The target is a nuclear transport factor 2 family protein from Rhodococcus.

Target sequence: MSIDSNLALLRYYAALDRSDAAAALGMVEPDVAFTLTLPGAVTRGRGPDDLRAYIDNRGTTERRHVPLRATRTDDVEFVYGAVTESGNVTGHFSATARVTDAGRIAAYLVVFDPEARVVESSTA

Starting binder sequence: MSEENKKLKEFIIELFEDYVNSKKDDPKDALKVAEAMKDFYLEYIEDEEIKEFIKEFYELLKKYLQ

Structure prediction before any mutation:
């Protein structure tokens, strides 16, 4: 199956990739619960203030999320993809979200792995 | 047998293995992230067959990483 661009996670990442924090926050519920993993750290947060702080601390805006696989079971979305910074692949991510009937993310997990490089896509 | 559930199980295996294999030299970090993944999946996935699979697979990963 082709990747469905209507997935809430994909709309969220598109907003992040264009540096539109307000649009990205519009894709989540006000009480969103999230878990963010980076090498050496698992960070948990809740609500728009925590998520905005995470978004604001990402650094410069040249990051892109390139989806490679996606699926949905019931109201849970799964996305796996590459992360590029200034056109170079810097790692891979897997994201999982519970999505409400309104189409917004109520719970969000992302796992970023800077050391896994998948050859399936040779372009960033 | 549900083909959709088979494909989802395979995808979930790949997600766990992608991270765990990249962290062979740091099993404590691999276990920490795998636990966070398992906890999230068990809380939000409704399909009981998939949830039971995740419980069983996580226990195998935990043994492997210890």

All structures and binding outcomes here were computed, and none was measured.

## Round 1: Lys23Tyr

The binder's Lys23, on helix 1, only grazed the target's Pro39 and Asp113. Lys23Tyr was predicted to be a wash. The tyrosine found no lasting partner, so a marginal contact had apparently been traded for nothing much. The starting sequence remained the working design.

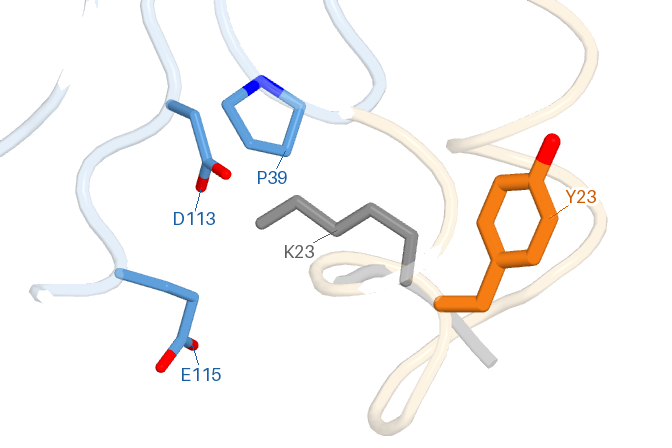
Lys23Tyr near the target's Pro39, Asp113 and Glu115, with the old side chain gray, the new one orange and target residues blue. Dashes in these pictures mark polar contacts in a single prediction; some don't hold up in repeat predictions, and the text doesn't count them.

## Round 2: Leu8Ser + Tyr41Leu + Glu46Gly

Leu8, on helix 1, rested against the target's Thr73 and Phe78, and Tyr41, on helix 2, against Phe78 and Thr96. Glu46, in a binder loop, sat near the target's like-charged Asp74 and Asp75.

These substitutions sharply reduced predicted affinity and were dropped. The variant could not be placed reliably on the target. Shrinking two side chains around Phe78 may have been responsible, but the changes were not separated.

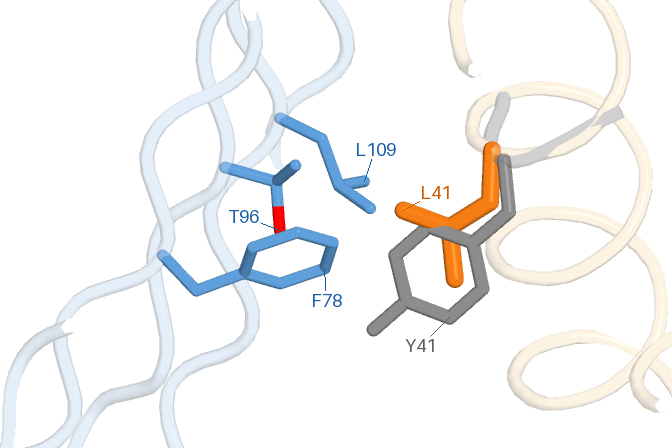
Tyr41Leu with the target's Phe78, Thr96 and Leu109, the variant laid onto the earlier design's pose.

## Round 3: Glu46Lys

This change reversed the binder's charge beside the target's acidic Asp74 and Asp75. In this binder, Glu46Lys boosted predicted binding. The lysine formed a salt bridge with Asp75, so repulsion had probably given way to attraction. The variant became the working design.

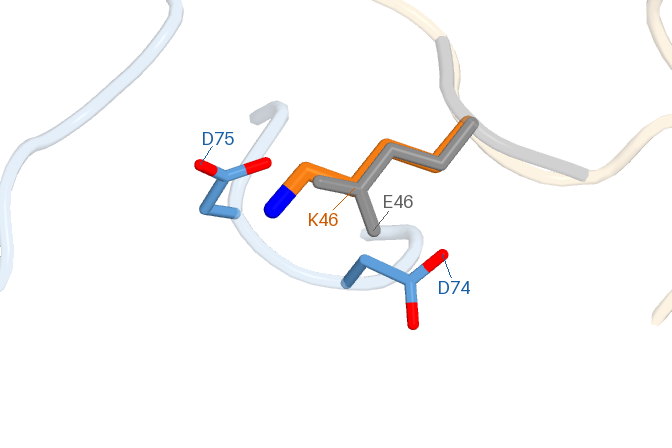
Glu46Lys beside the target's Asp74 and Asp75.

## Round 4: Leu8Arg + Ile12Leu + Lys46Glu

Leu8 lay against the target's Thr73 and Phe78, Ile12 on the same helix touched Phe78, and Lys46 paired with Asp75. The variant was predicted to bind far less tightly than the working design and was discarded.

Arg8 kept the leucine's partners and added a hydrogen bond to Thr73's backbone, while Leu12 still met Phe78. Glu46 lost the salt bridge, and the binder's Tyr44 and Ile45 came away from Arg98 and Phe78, respectively. Undoing round 3 likely explained part of the loss, and a charge beside Phe78 may have added to it.

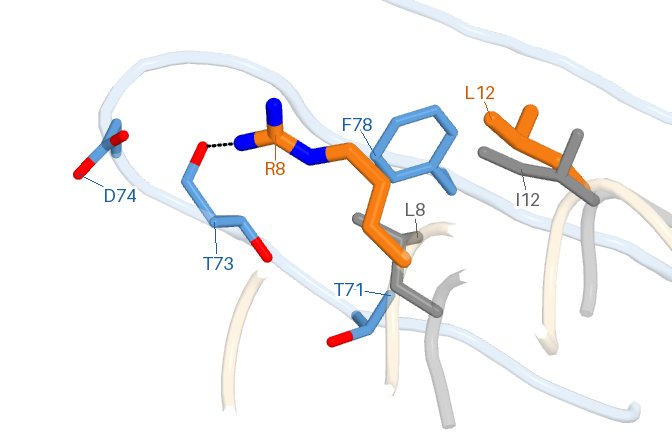
Leu8Arg and Ile12Leu with the target's Thr71, Thr73, Asp74 and Phe78.

## Round 5: Asp18Ala + Tyr19Gly + Lys23Arg

On helix 1, Asp18 brushed the target's Tyr80, Asp113 and a few residues near its C-terminus. Tyr19 leaned on Val111 and Asp113, and Lys23 had a salt bridge to Asp113 in the current model. With these changes, the working design was predicted to be outperformed, and the variant replaced it.

Ala18 and Gly19 made only faint contact, while Arg23 hydrogen-bonded to the backbone of the target's Phe112. Removing an acid near Asp113 may have helped, as may arginine's extra hydrogen-bond donors, but no change could be credited individually.

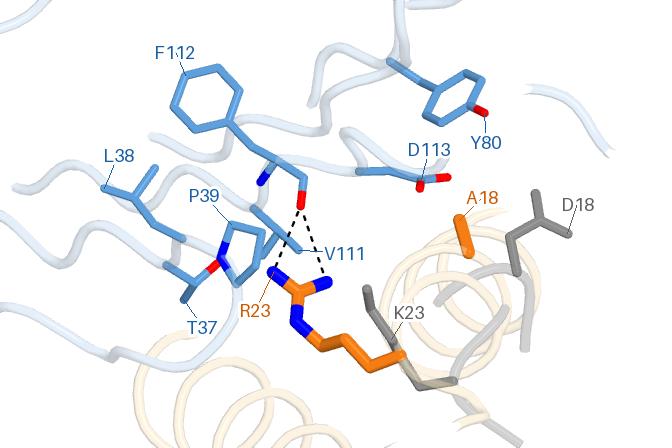
Lys23Arg and Asp18Ala with the target's Thr37, Leu38, Pro39, Tyr80 and Val111 to Asp113.

## Round 6: Lys7Glu

Lys7, early in helix 1, hardly reached the target's Arg69. Judged against the working design, the variant's predicted hold was neither firmer nor looser. Glu7 was similarly peripheral, probably too distant for the opposite charges to matter. Lys7 stayed.

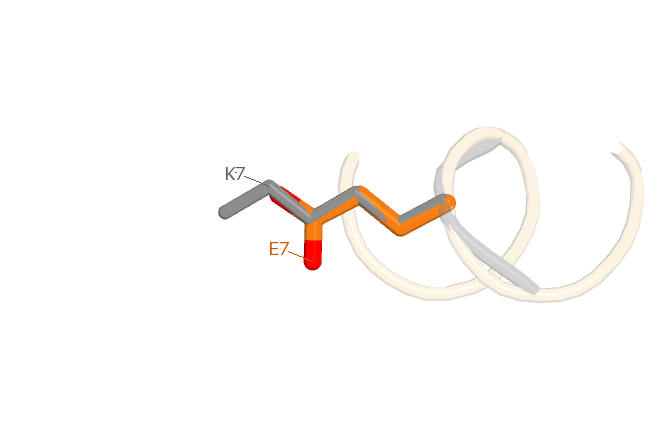
Lys7Glu, with no target residue close enough to draw.

## Round 7: Glu56Asp

Glu56, on helix 3, had no persistent contact with the target. Glu56Asp likely made no difference to predicted binding and was not adopted. The aspartate also stayed clear of the interface, where a shorter acid would be expected to matter little.

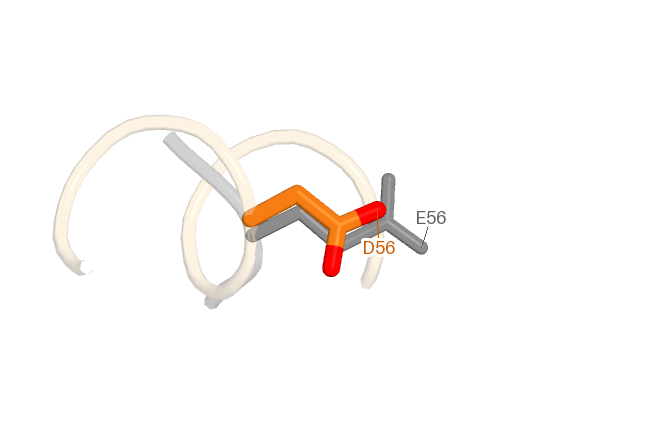
Glu56Asp, with no target residue near enough to show.

## Round 8: Phe11Glu + Tyr41Phe + Ile45Val

Phe11, on helix 1, covered the target's Arg69, Ala70, Thr71, Phe78 and Tyr80. Tyr41 met Phe78 and Thr96, and the loop residue Ile45 met Phe78. The substitutions reduced predicted affinity and were not kept.

The binder shifted on the target. Glu11 retained only Thr71 and Phe78, and Val45 lost steady contact, while Phe41 kept the tyrosine's partners. Replacing a broad ring with an acid was a plausible cause, though the shorter residue at 45 may have shared the blame.

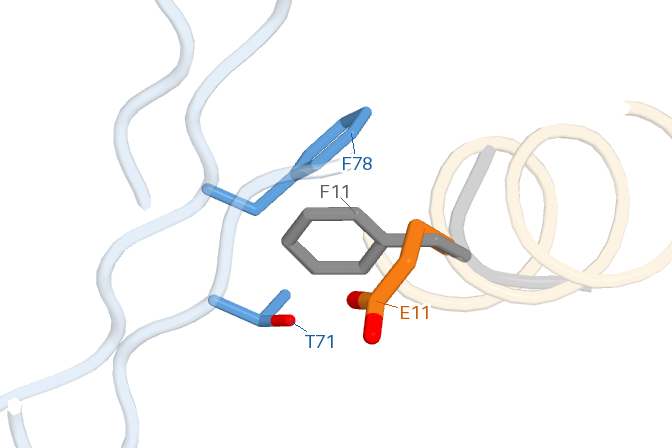
Phe11Glu with the target's Thr71 and Phe78, the old binder laid onto the new pose.

## Round 9: Ser22Ala + Tyr41Phe + Ile45Leu

Ser22, on helix 1, touched the target's Asp113, while Tyr41 and Ile45 both bordered Phe78, with Tyr41 also reaching Thr96. Together, these changes did not alter predicted binding, and the working design stood.

Ala22 and Phe41 preserved the old contacts, and Leu45 reached Val76 as well as Phe78. Neither lost hydroxyl appeared essential, which also made Tyr41Phe a less likely culprit in round 8.

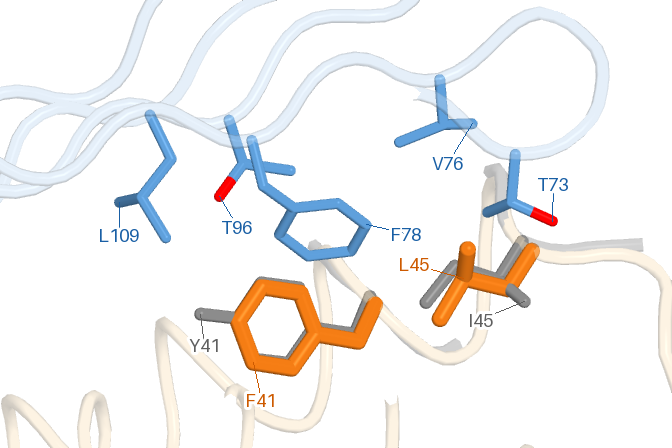
Tyr41Phe and Ile45Leu with the target's Thr73, Val76, Phe78, Thr96 and Leu109.

## Round 10: Leu15Thr

Leu15, midway along helix 1, sat against the target's Tyr80. The Leu15Thr variant was predicted to bind much less tightly than the working design and was rejected.

Thr15 left Tyr80, hydrogen-bonded to Ser94 and touched Val111, while the binder's Val33 lost its own contact with Val111. The new hydrogen bond apparently could not repay the cost of putting a smaller, polar side chain in a largely nonpolar spot.

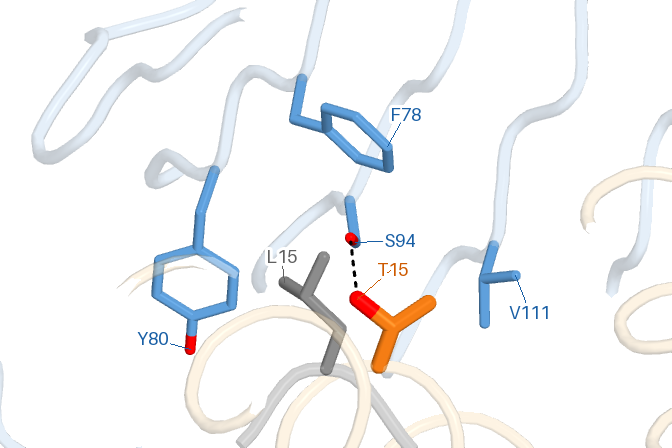
Leu15Thr among the target's Phe78, Tyr80, Ser94 and Val111.

## Round 11: Leu15Ile + Phe16Met + Ile45Leu

Leu15 touched the target's Tyr80, its neighbor Phe16 had no regular target partner, and Ile45 touched Phe78. The working design was predicted to be surpassed by this variant, which took its place.

Ile15 contacted both Tyr80 and Ser94, Leu45 spanned Val76 and Phe78, and Met16 stayed off the target. The binder's Ile12 also met Phe78, and Arg23 formed a salt bridge with Asp113. A closer nonpolar fit seemed likely, though no change was isolated and Ile45Leu had been part of a neutral set in round 9. Since isoleucine branches like threonine, round 10 probably reflected polarity or size more than branching.

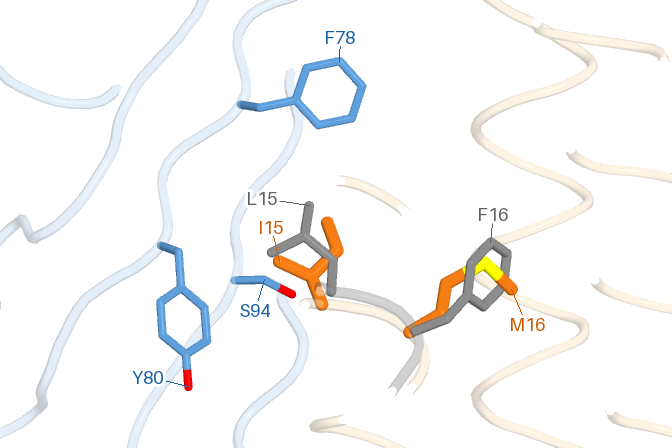
Leu15Ile and Phe16Met with the target's Phe78, Tyr80 and Ser94.

## Round 12: Leu8Glu + Glu14Phe + Lys46Arg

Leu8 contacted the target's Thr73 and Phe78, and Glu14, on helix 1, had a salt bridge to Arg69. Lys46 by now only skimmed Asp74 and Asp75. The variant's predicted hold was looser than the working design's, so it was set aside.

Glu8 kept the same neighbors, and Phe14 lay against Arg69 and Tyr80 without the salt bridge. Arg46 paired with Asp75 but also approached the like-charged Arg98, and the binder's Tyr44 lost touch with Arg98. An acid beside Phe78, the missing ion pair or the new repulsion could each have contributed.

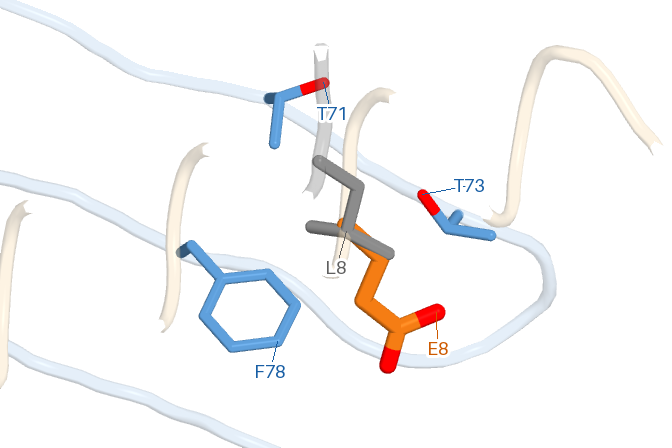
Leu8Glu with the target's Thr71, Thr73 and Phe78.

## Round 13: Lys32Phe

Lys32, on helix 2, made only glancing contact with the target's Val42. Lys32Phe was likely a wash in predicted binding and was not carried forward. The ring did settle against Val42, but perhaps this edge was too exposed for extra packing to pay.

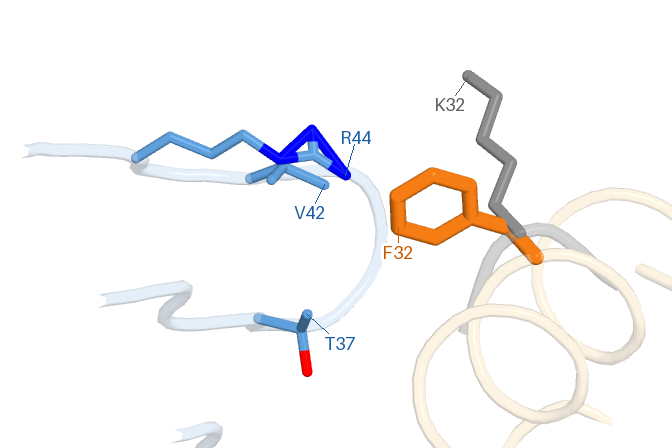
Lys32Phe near the target's Thr37, Val42 and Arg44.

## Round 14: Met37Phe

Met37, on helix 2, lay across the target's Leu109 and Val111. The substitution was neutral with respect to predicted affinity, so Met37 stayed. Phe37 reached the same residues, suggesting that either large hydrophobic side chain could cover this patch.

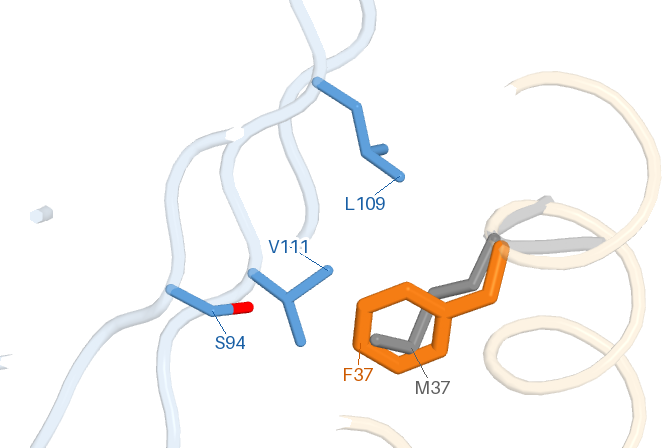
Met37Phe with the target's Ser94, Leu109 and Val111.

## Round 15: Leu8Met + Arg23Lys + Leu45Met

Leu8 touched the target's Thr73 and Phe78, Arg23 engaged Phe112's backbone and Asp113, and Leu45 touched Val76 and Phe78. In this binder, the changes greatly reduced predicted binding and were abandoned.

Met8 kept the leucine's contacts, but Met45 lost Val76. Lys23 gave up both of the arginine's interactions and hydrogen-bonded to the backbone of Leu38 instead. That fitted a preference for arginine, although the flexible methionines may also have cost something.

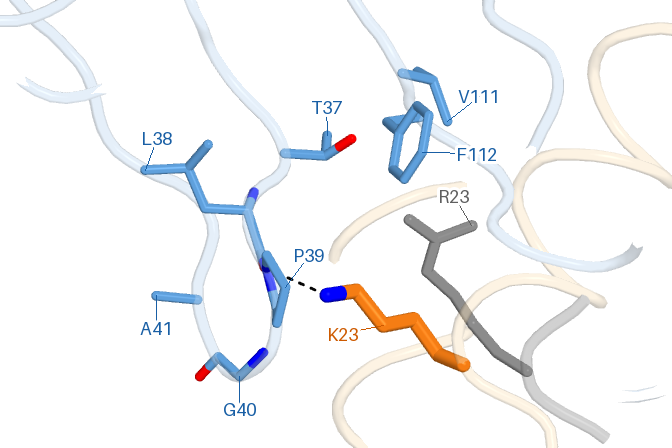
Arg23Lys with the target's Thr37 to Ala41, Val111 and Phe112.

## Round 16: Phe40Leu

Phe40, on helix 2, spread over the target's Thr96, Ala107, Tyr108 and Leu109. The variant was predicted to bind far more weakly than the working design, which was retained. Leu40 reached only Thr96 and Leu109. Being hydrophobic was apparently not enough, and this stretch of sheet seemed to need the ring's breadth.

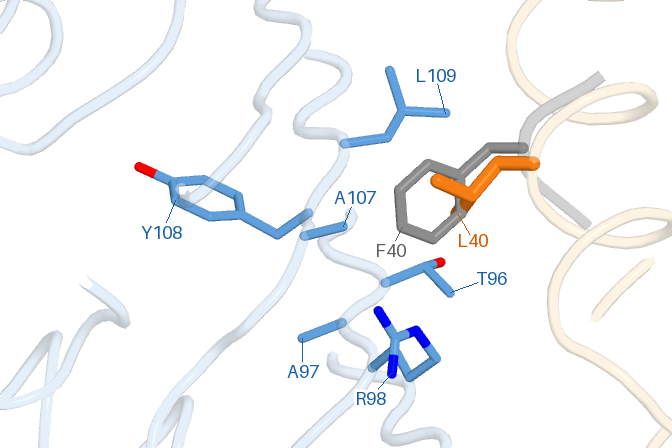
Phe40Leu over the target's Thr96 to Arg98 and Ala107 to Leu109.

## Round 17: Phe11Tyr + Ala36Lys + Leu45Phe

Phe11 covered the target's Arg69 to Thr71, Phe78 and Tyr80. Ala36, on helix 2, lightly touched Arg44 and Leu109, and Leu45 met Val76 and Phe78. The working design was predicted to remain by far the better binder, and it was kept.

No trustworthy binding arrangement emerged, so contacts could not explain the result. Every change added bulk, making crowding a possibility, and Lys36 might have been repelled by Arg44.

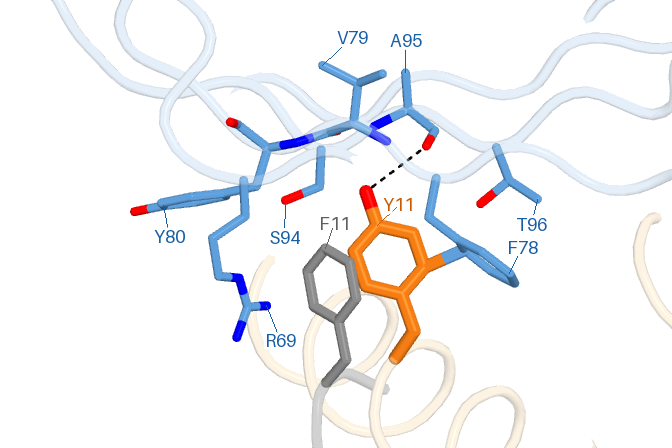
Phe11Tyr with the target's Arg69, Phe78 to Tyr80 and Ser94 to Thr96.

## Round 18: Phe11Arg + Asp29Lys + Tyr44Ser

Phe11 occupied its patch between the target's Arg69 and Phe78. On helix 2, Asp29 hydrogen-bonded to the backbone of Gly40, and Tyr44 rested on Arg98 and Ala107. The variant's predicted hold was far looser than the working design's, and it was discarded.

Its position on the target was too uncertain to read contacts from. Losing both rings, bringing a positive charge to Arg69 and removing Asp29's carboxylate were all plausible causes.

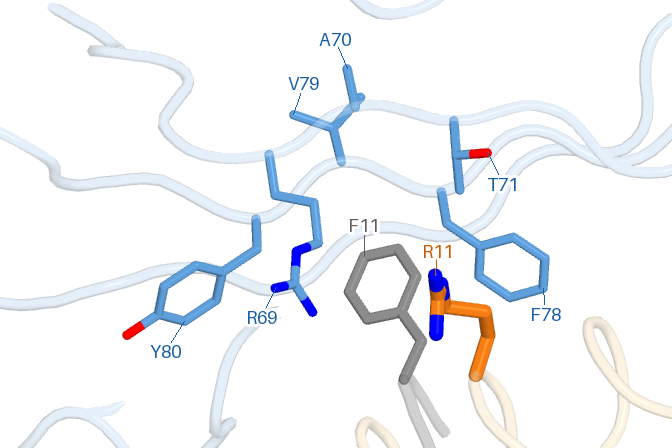
Phe11Arg with the target's Arg69 to Thr71 and Phe78 to Tyr80.

## Round 19: Met37Val

Met37 spanned the target's Leu109 and Val111. Met37Val was predicted to be a major setback and was not kept. Val37 reached only Leu109, and the binder's Arg23 lost its bonds to Phe112 and Asp113. Since phenylalanine had been tolerated, valine was probably too short, and its lower helix propensity may have hurt too.

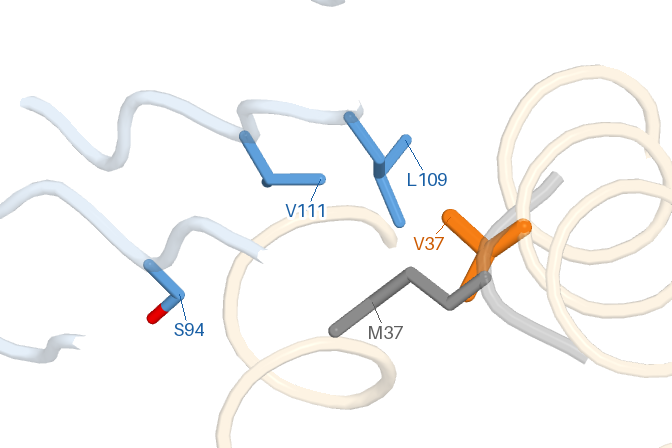
Met37Val beside the target's Ser94, Leu109 and Val111.

## What the predictions favor

The best design came from round 11 and carried Leu15Ile + Phe16Met + Asp18Ala + Tyr19Gly + Lys23Arg + Ile45Leu + Glu46Lys. It was predicted to bind far better than the start, with a confidently modelled interface.

Final binder sequence: MSEENKKLKEFIIEIMEAGVNSRKDDPKDALKVAEAMKDFYLEYLKDEEIKEFIKEFYELLKKYLQ

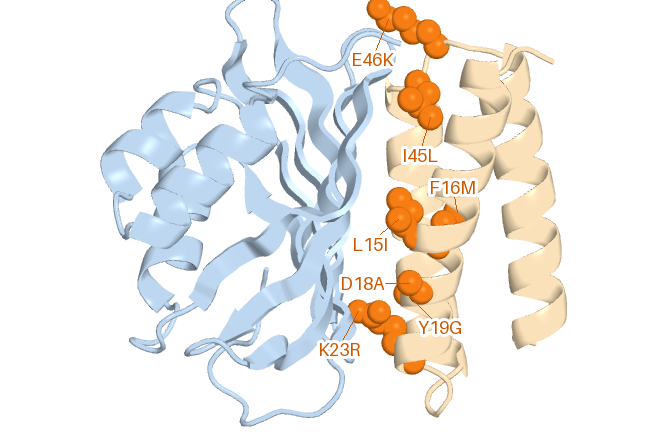
The final complex, with the target pale blue, the binder pale orange and side chains that differ from the start as orange spheres.

The predictions favored broad nonpolar coverage of the target's sheet by helices 1 and 2. The binder's Leu8, Phe11, Ile12, Tyr41 and Leu45 surrounded the target's Phe78, with Ile15 on nearby Tyr80. Single changes gave the clearest preferences: leucine over threonine at binder position 15, phenylalanine over leucine at 40, and methionine or phenylalanine over valine at 37. Support for keeping Leu8, Phe11 and Tyr44 came only from combined changes.

Around that core, the models favored lysine over glutamate at 46, beside the target's Asp74 and Asp75, perhaps mainly to avoid repulsion, since the salt bridge did not persist. Less directly, they supported Arg23 facing the target's Phe112 and Asp113, Glu14 facing Arg69, and Asp29 at the backbone of Gly40.

The changes to avoid, by these predictions, were shrinking the core side chains, making them polar or charged, and placing like charges together. Those tried at binder positions 7, 32 and 56 made no appreciable difference.